Biochemist: The target is a CSD domain-containing protein from Streptomycetaceae: METGTVRWFDTRHAYGYIAPDDGGPDVAVYYDSVLAPEDDRFLHQGQRVQYDSTVQEFRPVAEHVRPLTL

The starting antibody Fv is: VH: EVQLVESGGGLVKPGGSLRLSCAASGFTFSDFHMHWVRQTPEKRLEWVATIDVYEGETYFPDSVKGRFTISRDNAKNSLYLQMNSLRAEDTAVYYCARDYYDPWGRLIDAMGVWGQGTTVTVSS VL: DIVMTQTPLSLSVTPGQPASISCKSSQRVVLTKTITLLNWYLQKPGQSPQLLIYYASNRASGVPDRFSGSGSGTDFTLKISRVEAEDVGVYYCMQAQEYPDTFGGGTKVEIK

The two are predicted to dock like this:
């Protein structure tokens, strides 16, 4: 379980990237991997998140992404 | 102030090539998707290309796919359009455009800021 | 491709009077229940286009509140409650829901 900050999120394509707190490579995040009600799955720049990092097709991808409120 | 300045337009024969450049200033270039949009002599607007923040994804209409390439250099705050196999119907003013963040901090694939344009004329 | 049809092609408006521009799409423009990637742009004489409206009804930063967008599905409208001299130009709608992005043909607004 990792934490990071959303760098950007694209409404049209429903994806974006997370900058990991540990300084690793940015991690792709997809709408369908966000654990929130449908309208809250569009993340935003600067949003804090908790997630599981995995590797898909030789790149980091986030799963079980949870917005951190507060 | 936010500025986008296109260059590289000119007169070229059918089948020729041109490379357009767009110099960006006044904002964090690496935070935005970038677009090319052209305006024909009849004043119609046509979307030409989009590139994401990281140069990882590019998008084109079928009319230019395979002939045009979009690229960016975030260290130089620059956007490029390589145009090959040019045709008369490619004659237009070419605009560089920056995407737009909505109030909720999301990119929306809109042309939020436009440059002044550079003219490409494809003629025998 | 989604075809965007604007009417009228031109408007001649007395200053201070309202104006209304229609944009109709050949297919539904609906991304989600709350998001429609339908934009309006204004190109003033001698200038590049500028964004006026996004999400069909939201004004871009700095756009006066006399501009309003509405509509859903296939029928969209841009209204100017009181036309001013600075509102002269060509108005374009655009959909960014499905590739390729497509613009309407434009509506020229003039002061008479």
């Amino acid at each position: 379980m990792e934490t990071g900050t959303v760098r950007w999120f694209d409404t049209r394509h429903a994806y974006g990237y997370i900058a990991p707190d540990d300084g690793g490579p940015d991690v792709a995040v997809y709408y369908d991997s966000v654990l929130a009600p449908e309208d809250d799955r569009f993340l935003h720049q600067g949003q804090r998140v908790q997630y599981d990092s995995t590797v898909q097709e030789f790149r980091p991808v986030a799963e079980h992404v949870r917005p951190l409120t507060l | 102030e936010v500025q986008l300045v296109e260059s590289g337009g000119g007169l070229v024969k059918p089948g020729g090539s041109l490379r357009l450049s767009c110099a960006a200033s006044g904002f964090t270039f690496s935070d935005f998707h970038m677009h090319w949009v052209r305006q024909t002599p009849e004043k119609r607007l046509e979307w030409v290309a989009t590139i994401d923040v990281y140069e990882g994804e590019t998008y084109f209409p079928d009319s230019v796919k395979g002939r045009f390439t979009i690229s960016r250099d975030n260290a130089k705050n620059s956007l490029y359009l390589q145009m090959n196999s040019l045709r008369a119907e490619d004659t237009a003013v070419y605009y560089c455009a920056r995407d737009y963040y909505d109030p909720w901090g999301r990119l929306i694939d809109a042309m939020g800021v436009w440059g002044q344009g550079t003219t490409v004329t494809v003629s025998s | 491709d989604i075809v965007m049809t604007q009417t009228p092609l031109s408007l001649s408006v007395t200053p201070g009077q309202p104006a209304s521009i229609s944009c109709k799409s050949s297919q539904r423009v609906v991304l989600t229940k709350t998001i429609t990637l339908l934009n309006w742009y204004l190109q003033k004489p001698g200038q590049s286009p500028q964004l006026l409206i996004y999400y069909a009804s939201n004004r871009a930063s700095g756009v006066p509140d006399r501009f309003s967008g509405s509509g859903s599905g296939t029928d969209f409208t841009l209204k100017i409650s009181r036309v001013e001299a600075e509102d002269v130009g060509v108005y374009y709608c655009m959909q960014a829901q499905e590739y390729p992005d497509t613009f309407g043909g434009g509506t020229k607004v003039e002061i008479k």

Structural biologist: Every structure and every effect on binding here is computed, not measured.

Biochemist: Numbering sequentially along each chain, with H: for heavy, L: for light and no prefix for the target, what does H:D109→N do?

Structural biologist: This CDR-H3 aspartate forms a salt bridge with R12 but sits near the negative D10. Predicted affinity rises sharply, making this the running best. Asparagine still rests against R12 and hydrogen-bonds to D10, so it probably turns a repelling neighbor into a polar partner.

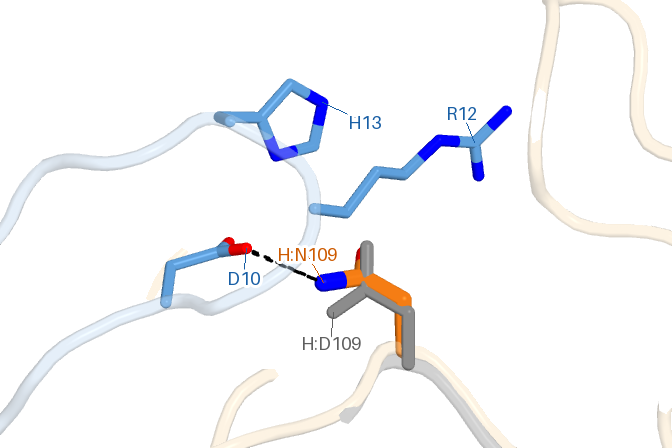
H:D109→N beside D10, R12 and H13, with the old side chain gray, the new one orange and target residues blue. These views use one predicted model apiece and draw its polar contacts as dashes; a bond that most other predictions lack is treated as absent in the text.

Biochemist: What about H:Y101→E with H:W104→S, in the same loop?

Structural biologist: The tyrosine packs against and hydrogen-bonds to Q45; the tryptophan grazes H44. The pair is computed to be strongly unfavorable. No reliable complex emerges, so losing aromatic support is only a possible cause.

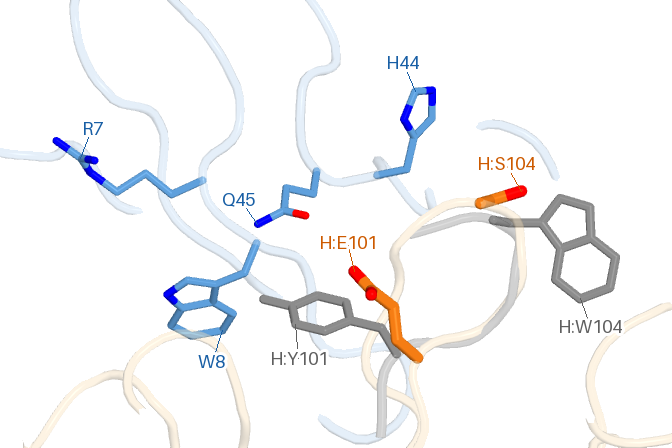
H:Y101→E and H:W104→S with R7, W8, H44 and Q45.

Biochemist: And H:V53→P, H:L107→I and H:N109→V?

Structural biologist: H:V53 and H:L107 contact W8, the leucine's backbone pairs with F9 and T11, and H:N109 meets D10 and R12. Predicted affinity falls steeply, and the pose is uncertain. Proline or beta-branching may distort the loops, but no edit is isolated.

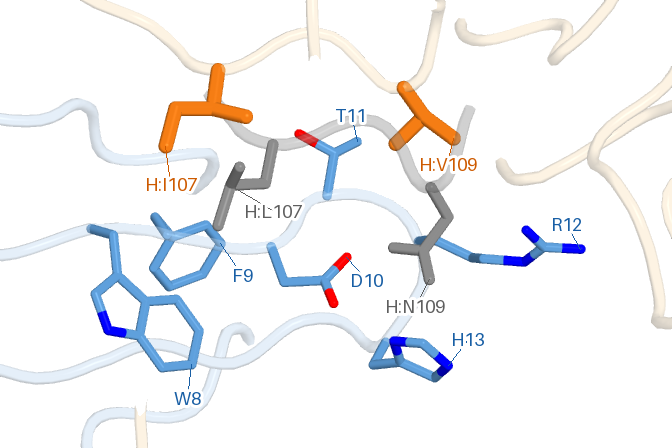
H:L107→I and H:N109→V along W8 through H13.

Biochemist: How do H:L107→D, H:N109→A and L:L37→F fare?

Structural biologist: The heavy residues make those same contacts, while L:L37 in CDR-L1 leans on R12. The set is predicted to be highly deleterious, with no dependable structure. A charge replacing leucine beside W8 could contribute.

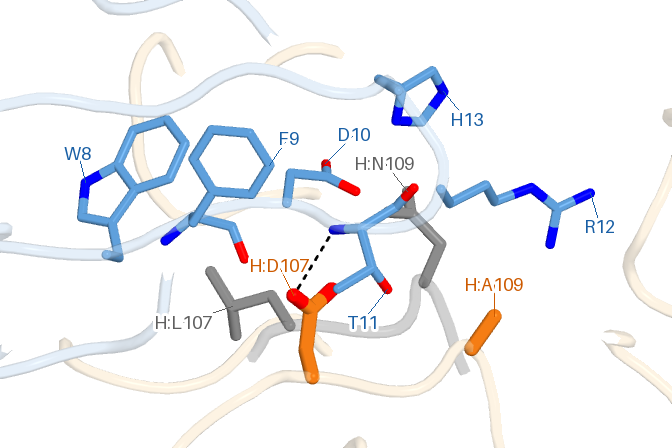
H:L107→D and H:N109→A along W8 through H13.

Biochemist: What happens with H:D52→G, L:T32→V and L:Y55→E?

Structural biologist: H:D52 in CDR-H2 touches W8 and hydrogen-bonds to Y15, L:T32 contacts F42, and L:Y55 brushes T11. Predicted affinity falls. Valine reaches E38 and F42, and glutamate still skims T11. Glycine makes no lasting contact, leaving Y15 to H:E57; perhaps that compensates incompletely.

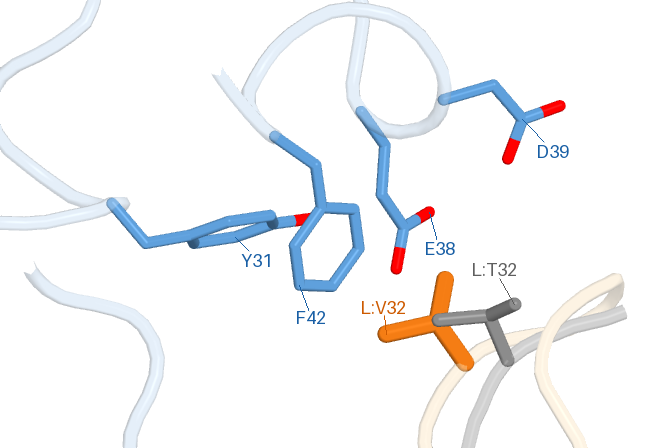
L:T32→V with Y31, E38, D39 and F42.

Biochemist: Next, H:H33→R, H:Y54→F and L:I35→S?

Structural biologist: H:H33 in CDR-H1 lies against W8 and hydrogen-bonds to D10. H:Y54 contacts W8 and Y17 and hydrogen-bonds to R7 and D26, while L:I35 covers T11 and F42. This round is computed to be very unfavorable. Without a trustworthy pose, I can only suspect crowding and lost contacts.

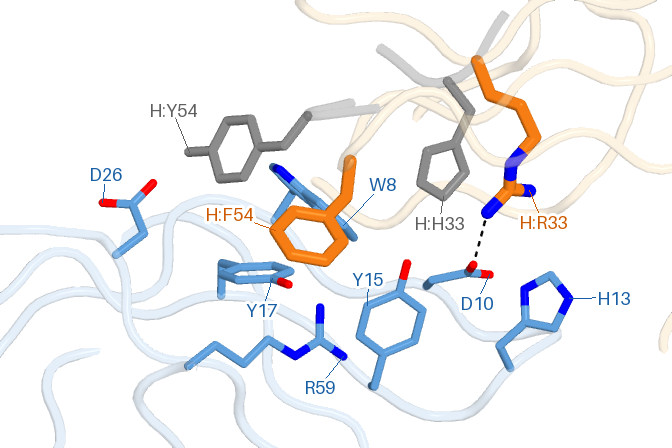
H:Y54→F and H:H33→R with neighbors including W8, D10, Y17 and D26.

Biochemist: What of H:V53→A, H:Y59→N and L:L31→V?

Structural biologist: The old residues touch W8, H13 and T11, respectively. The combination is predicted to be beneficial, and all three edits join the running best. Alanine keeps W8, while the other two lose steady contact. H:Y54 settles against R7, giving up Y17 and its bond to D26. These contacts do not readily explain the gain.

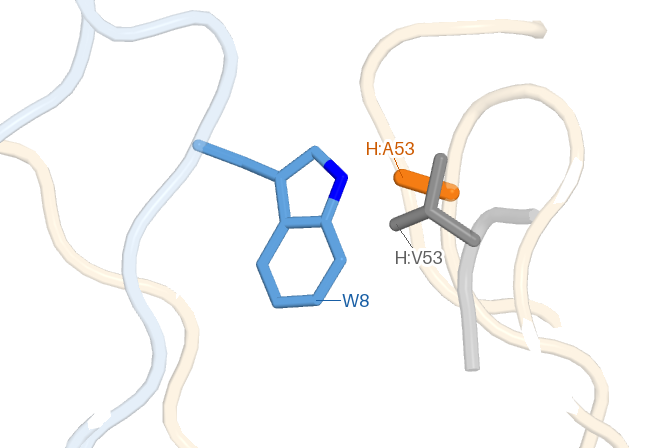
H:V53→A beside W8.

Biochemist: What does H:Y101→A do alone?

Structural biologist: The tyrosine still packs against Q45 and hydrogen-bonds to it. Predicted affinity falls sharply, leaving no credible pose. This single edit suggests the side chain matters, since a methyl group replaces neither ring nor hydroxyl.

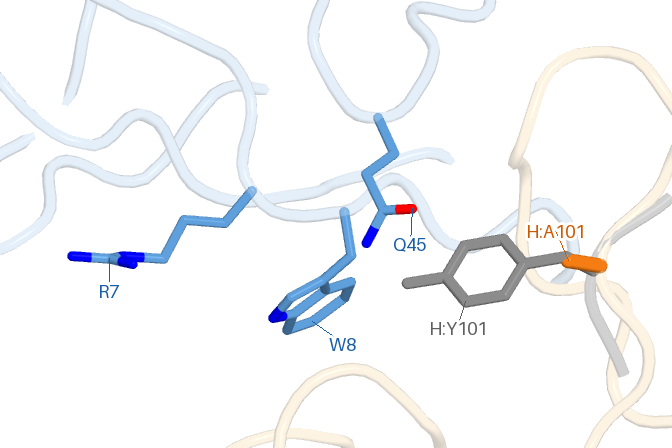
H:Y101→A with R7, W8 and Q45.

Biochemist: And H:N109→L, L:L37→W and L:Y99→R?

Structural biologist: All three surround R12, and L:Y99 in CDR-L3 also touches H13. Together the edits are predicted to be severely deleterious. The complex is unresolved, but added bulk and positive charge plausibly suit an arginine's pocket poorly.

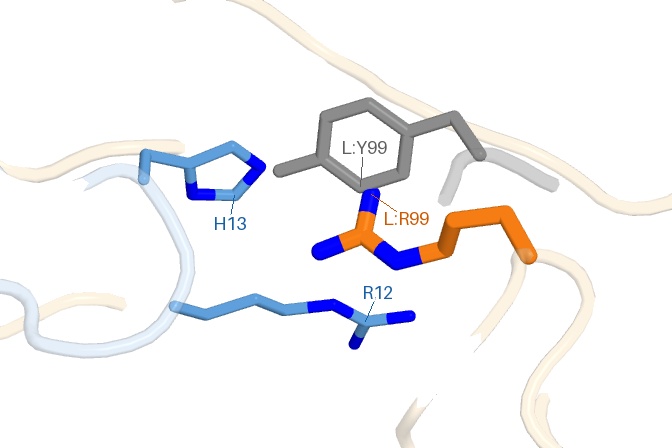
L:Y99→R beside R12 and H13.

Biochemist: How about L:T32→E?

Structural biologist: In the running best, this threonine only grazes F42. The edit is predicted to be neutral and is not kept. Glutamate finds no stable partner, while L:K33 meets A14 and L:Y55 hydrogen-bonds to T11. The position seems peripheral.

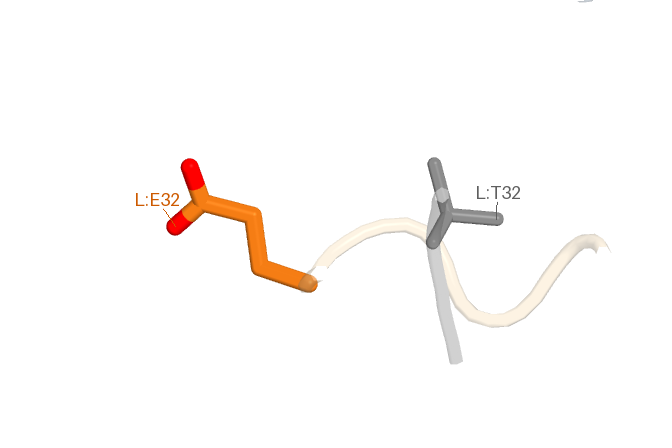
L:T32→E, with the old binder laid onto the new pose.

Biochemist: What comes of L:L37→I with L:Y99→W?

Structural biologist: Both old residues flank R12, with the tyrosine also against H13. The pair is computed to be strongly unfavorable. Those contacts persist, and tryptophan adds a hydrogen bond to H13. Other hydrogen bonds appear too, although H:Y54 leaves W8 and H:L107 leaves D10. The size of the loss remains unexplained.

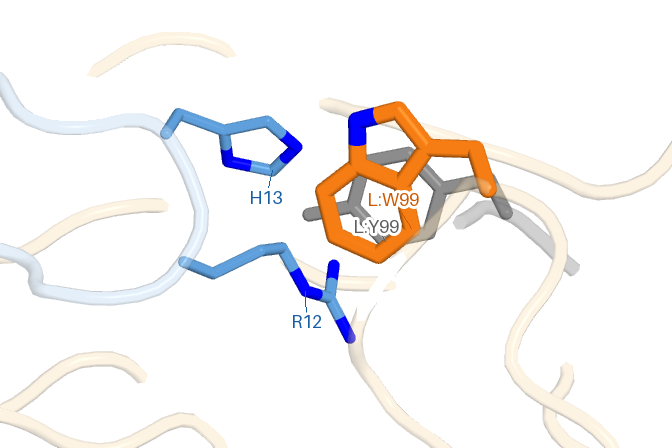
L:Y99→W beside R12 and H13.

Biochemist: And H:Y101→D with L:Y99→N?

Structural biologist: The heavy tyrosine holds Q45; the light one lies against R12 and H13. Predicted affinity falls a long way, and no clear pose results. Short polar side chains probably cannot supply the rings' packing.

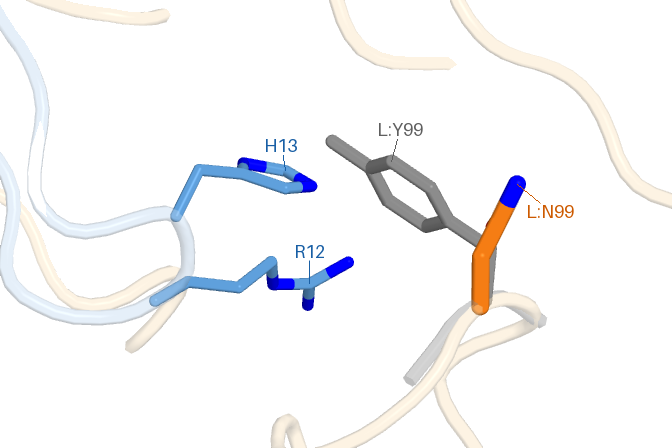
L:Y99→N near R12 and H13, with the variant laid onto the earlier design's pose.

Biochemist: What about H:D31→S?

Structural biologist: This CDR-H1 aspartate hydrogen-bonds to Q45. The edit is predicted to be strongly deleterious. Serine scarcely reaches Q45, so it is likely too short to preserve the bond.

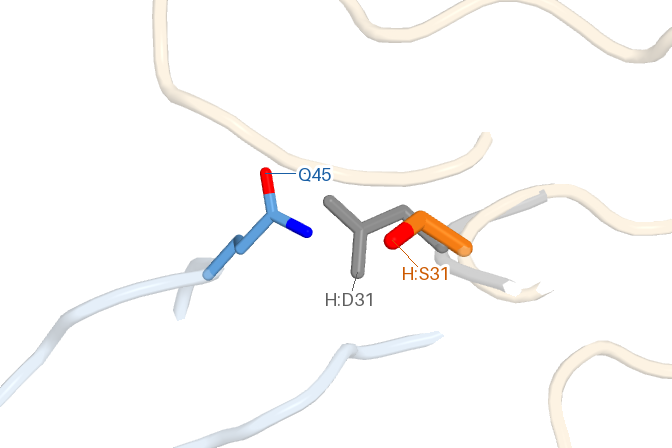
H:D31→S beside Q45.

Biochemist: How does the round with H:H33→S, H:R106→L and L:T32→I go?

Structural biologist: H:H33 engages W8 and D10, H:R106 in CDR-H3 stretches across T11, F42, L43 and H44, and L:T32 brushes F42. Predicted affinity falls steeply. The arrangement is uncertain, though the shorter heavy side chains may leave gaps.

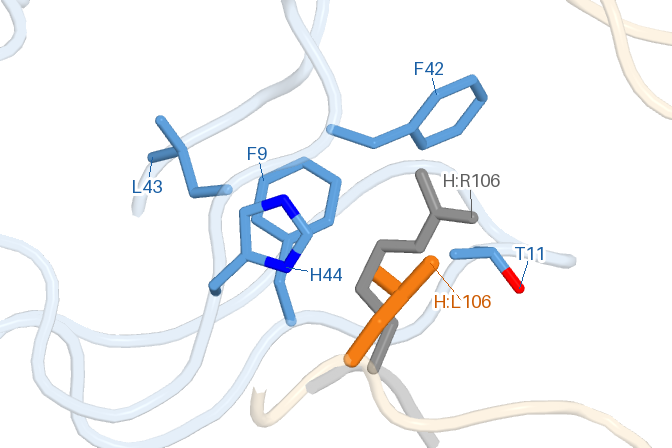
H:R106→L with F9, T11, F42, L43 and H44.

Biochemist: What of L:V31→D with L:D101→Q?

Structural biologist: The valine has no consistent contact, while the CDR-L3 aspartate forms a salt bridge with R12. The pair is computed to be very unfavorable. L:D31 also lacks a partner, glutamine offers R12 only a hydrogen bond, and H:Y54 leaves W8. Losing the charge pair is a likely cause, though not isolated.

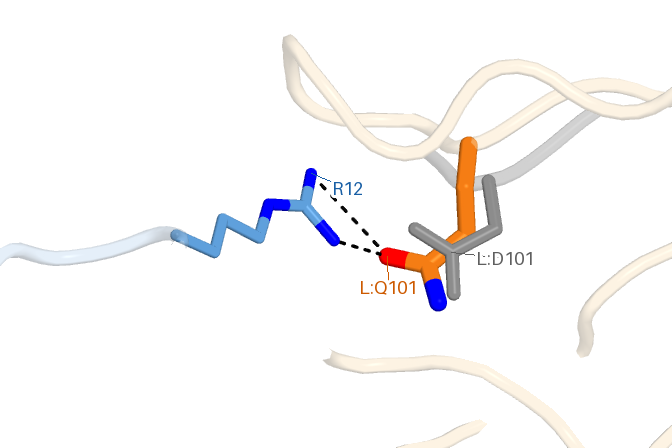
L:D101→Q beside R12.

Biochemist: And L:A96→K?

Structural biologist: This CDR-L3 alanine hydrogen-bonds to R12 through its backbone. Lysine is predicted to be highly deleterious, with no reliable pose. A long, positive side chain may crowd or repel the arginine.

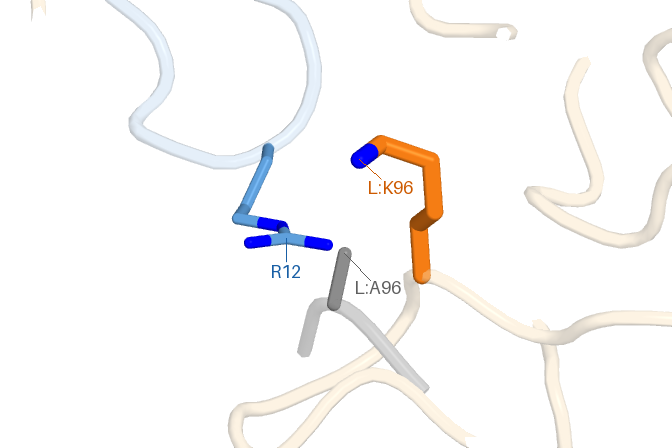
L:A96→K beside R12.

Biochemist: What happens with H:D52→E and H:A53→G?

Structural biologist: Both old residues contact W8, and the aspartate hydrogen-bonds to Y15 while lying near D10. Predicted affinity rises, and the pair enters the running best. Glutamate keeps those relationships, glycine's backbone hydrogen-bonds to W8, and H:N109 gains hydrogen bonds to D10 and R12. Extra reach and flexibility may let the loop settle better, though neither edit is tested alone.

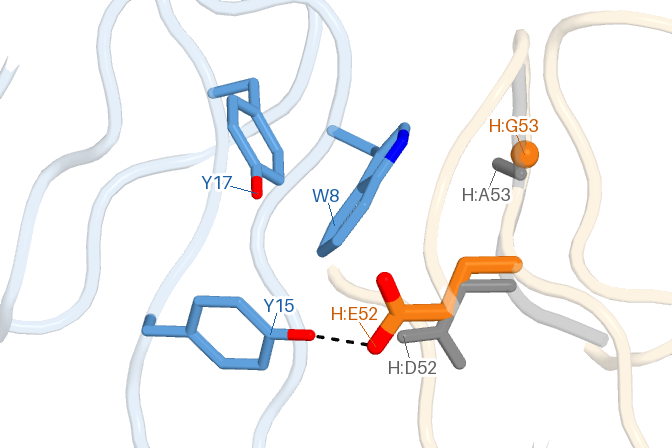
H:D52→E and H:A53→G with W8, Y15 and Y17.

Biochemist: Which design ranks highest overall?

Structural biologist: That one, with predicted affinity far above the start. It carries H:D52→E, H:V53→G, H:Y59→N, H:D109→N and L:L31→V: VH: EVQLVESGGGLVKPGGSLRLSCAASGFTFSDFHMHWVRQTPEKRLEWVATIEGYEGETNFPDSVKGRFTISRDNAKNSLYLQMNSLRAEDTAVYYCARDYYDPWGRLINAMGVWGQGTTVTVSS VL: DIVMTQTPLSLSVTPGQPASISCKSSQRVVVTKTITLLNWYLQKPGQSPQLLIYYASNRASGVPDRFSGSGSGTDFTLKISRVEAEDVGVYYCMQAQEYPDTFGGGTKVEIK

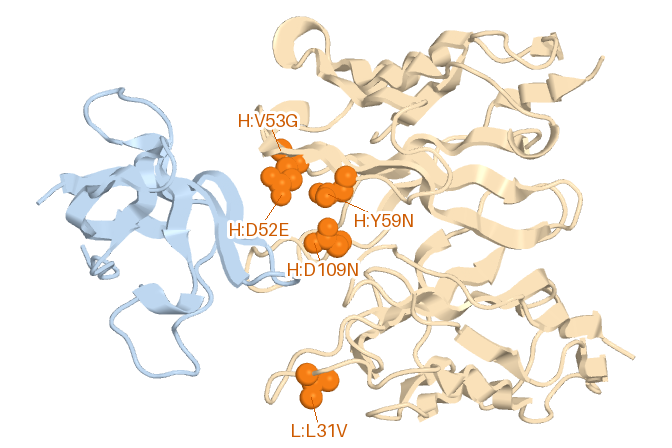
The final complex, with the target pale blue, the binder pale orange and side chains differing from the start as orange spheres.

Biochemist: So what does this target want from a binder?

Structural biologist: The predictions favor enclosing R12 with an acid at L:D101, a small residue at L:A96, and leucine and tyrosine at L:L37 and L:Y99. Where R12 and D10 are both close, they prefer the neutral amide of H:N109 to an acid.

Around W8, the favored design packs H:H33, H:Y54 and H:L107, with glycine at H:G53 and an acid at H:E52 reaching Y15. The CDR-H3 backbone pairs with F9, T11 and Q45, while the long H:R106 and hydrophobic L:I35 cover F42. Support for these choices comes largely from modelled contacts and combined edits. Single edits make a firmer case for keeping the aromatic H:Y101 and acidic H:D31 against Q45.

The predictions argue against shortening those Q45 partners, or adding bulk or positive charge around R12. Even conservative swaps there can lower predicted affinity while appearing to preserve the local contacts.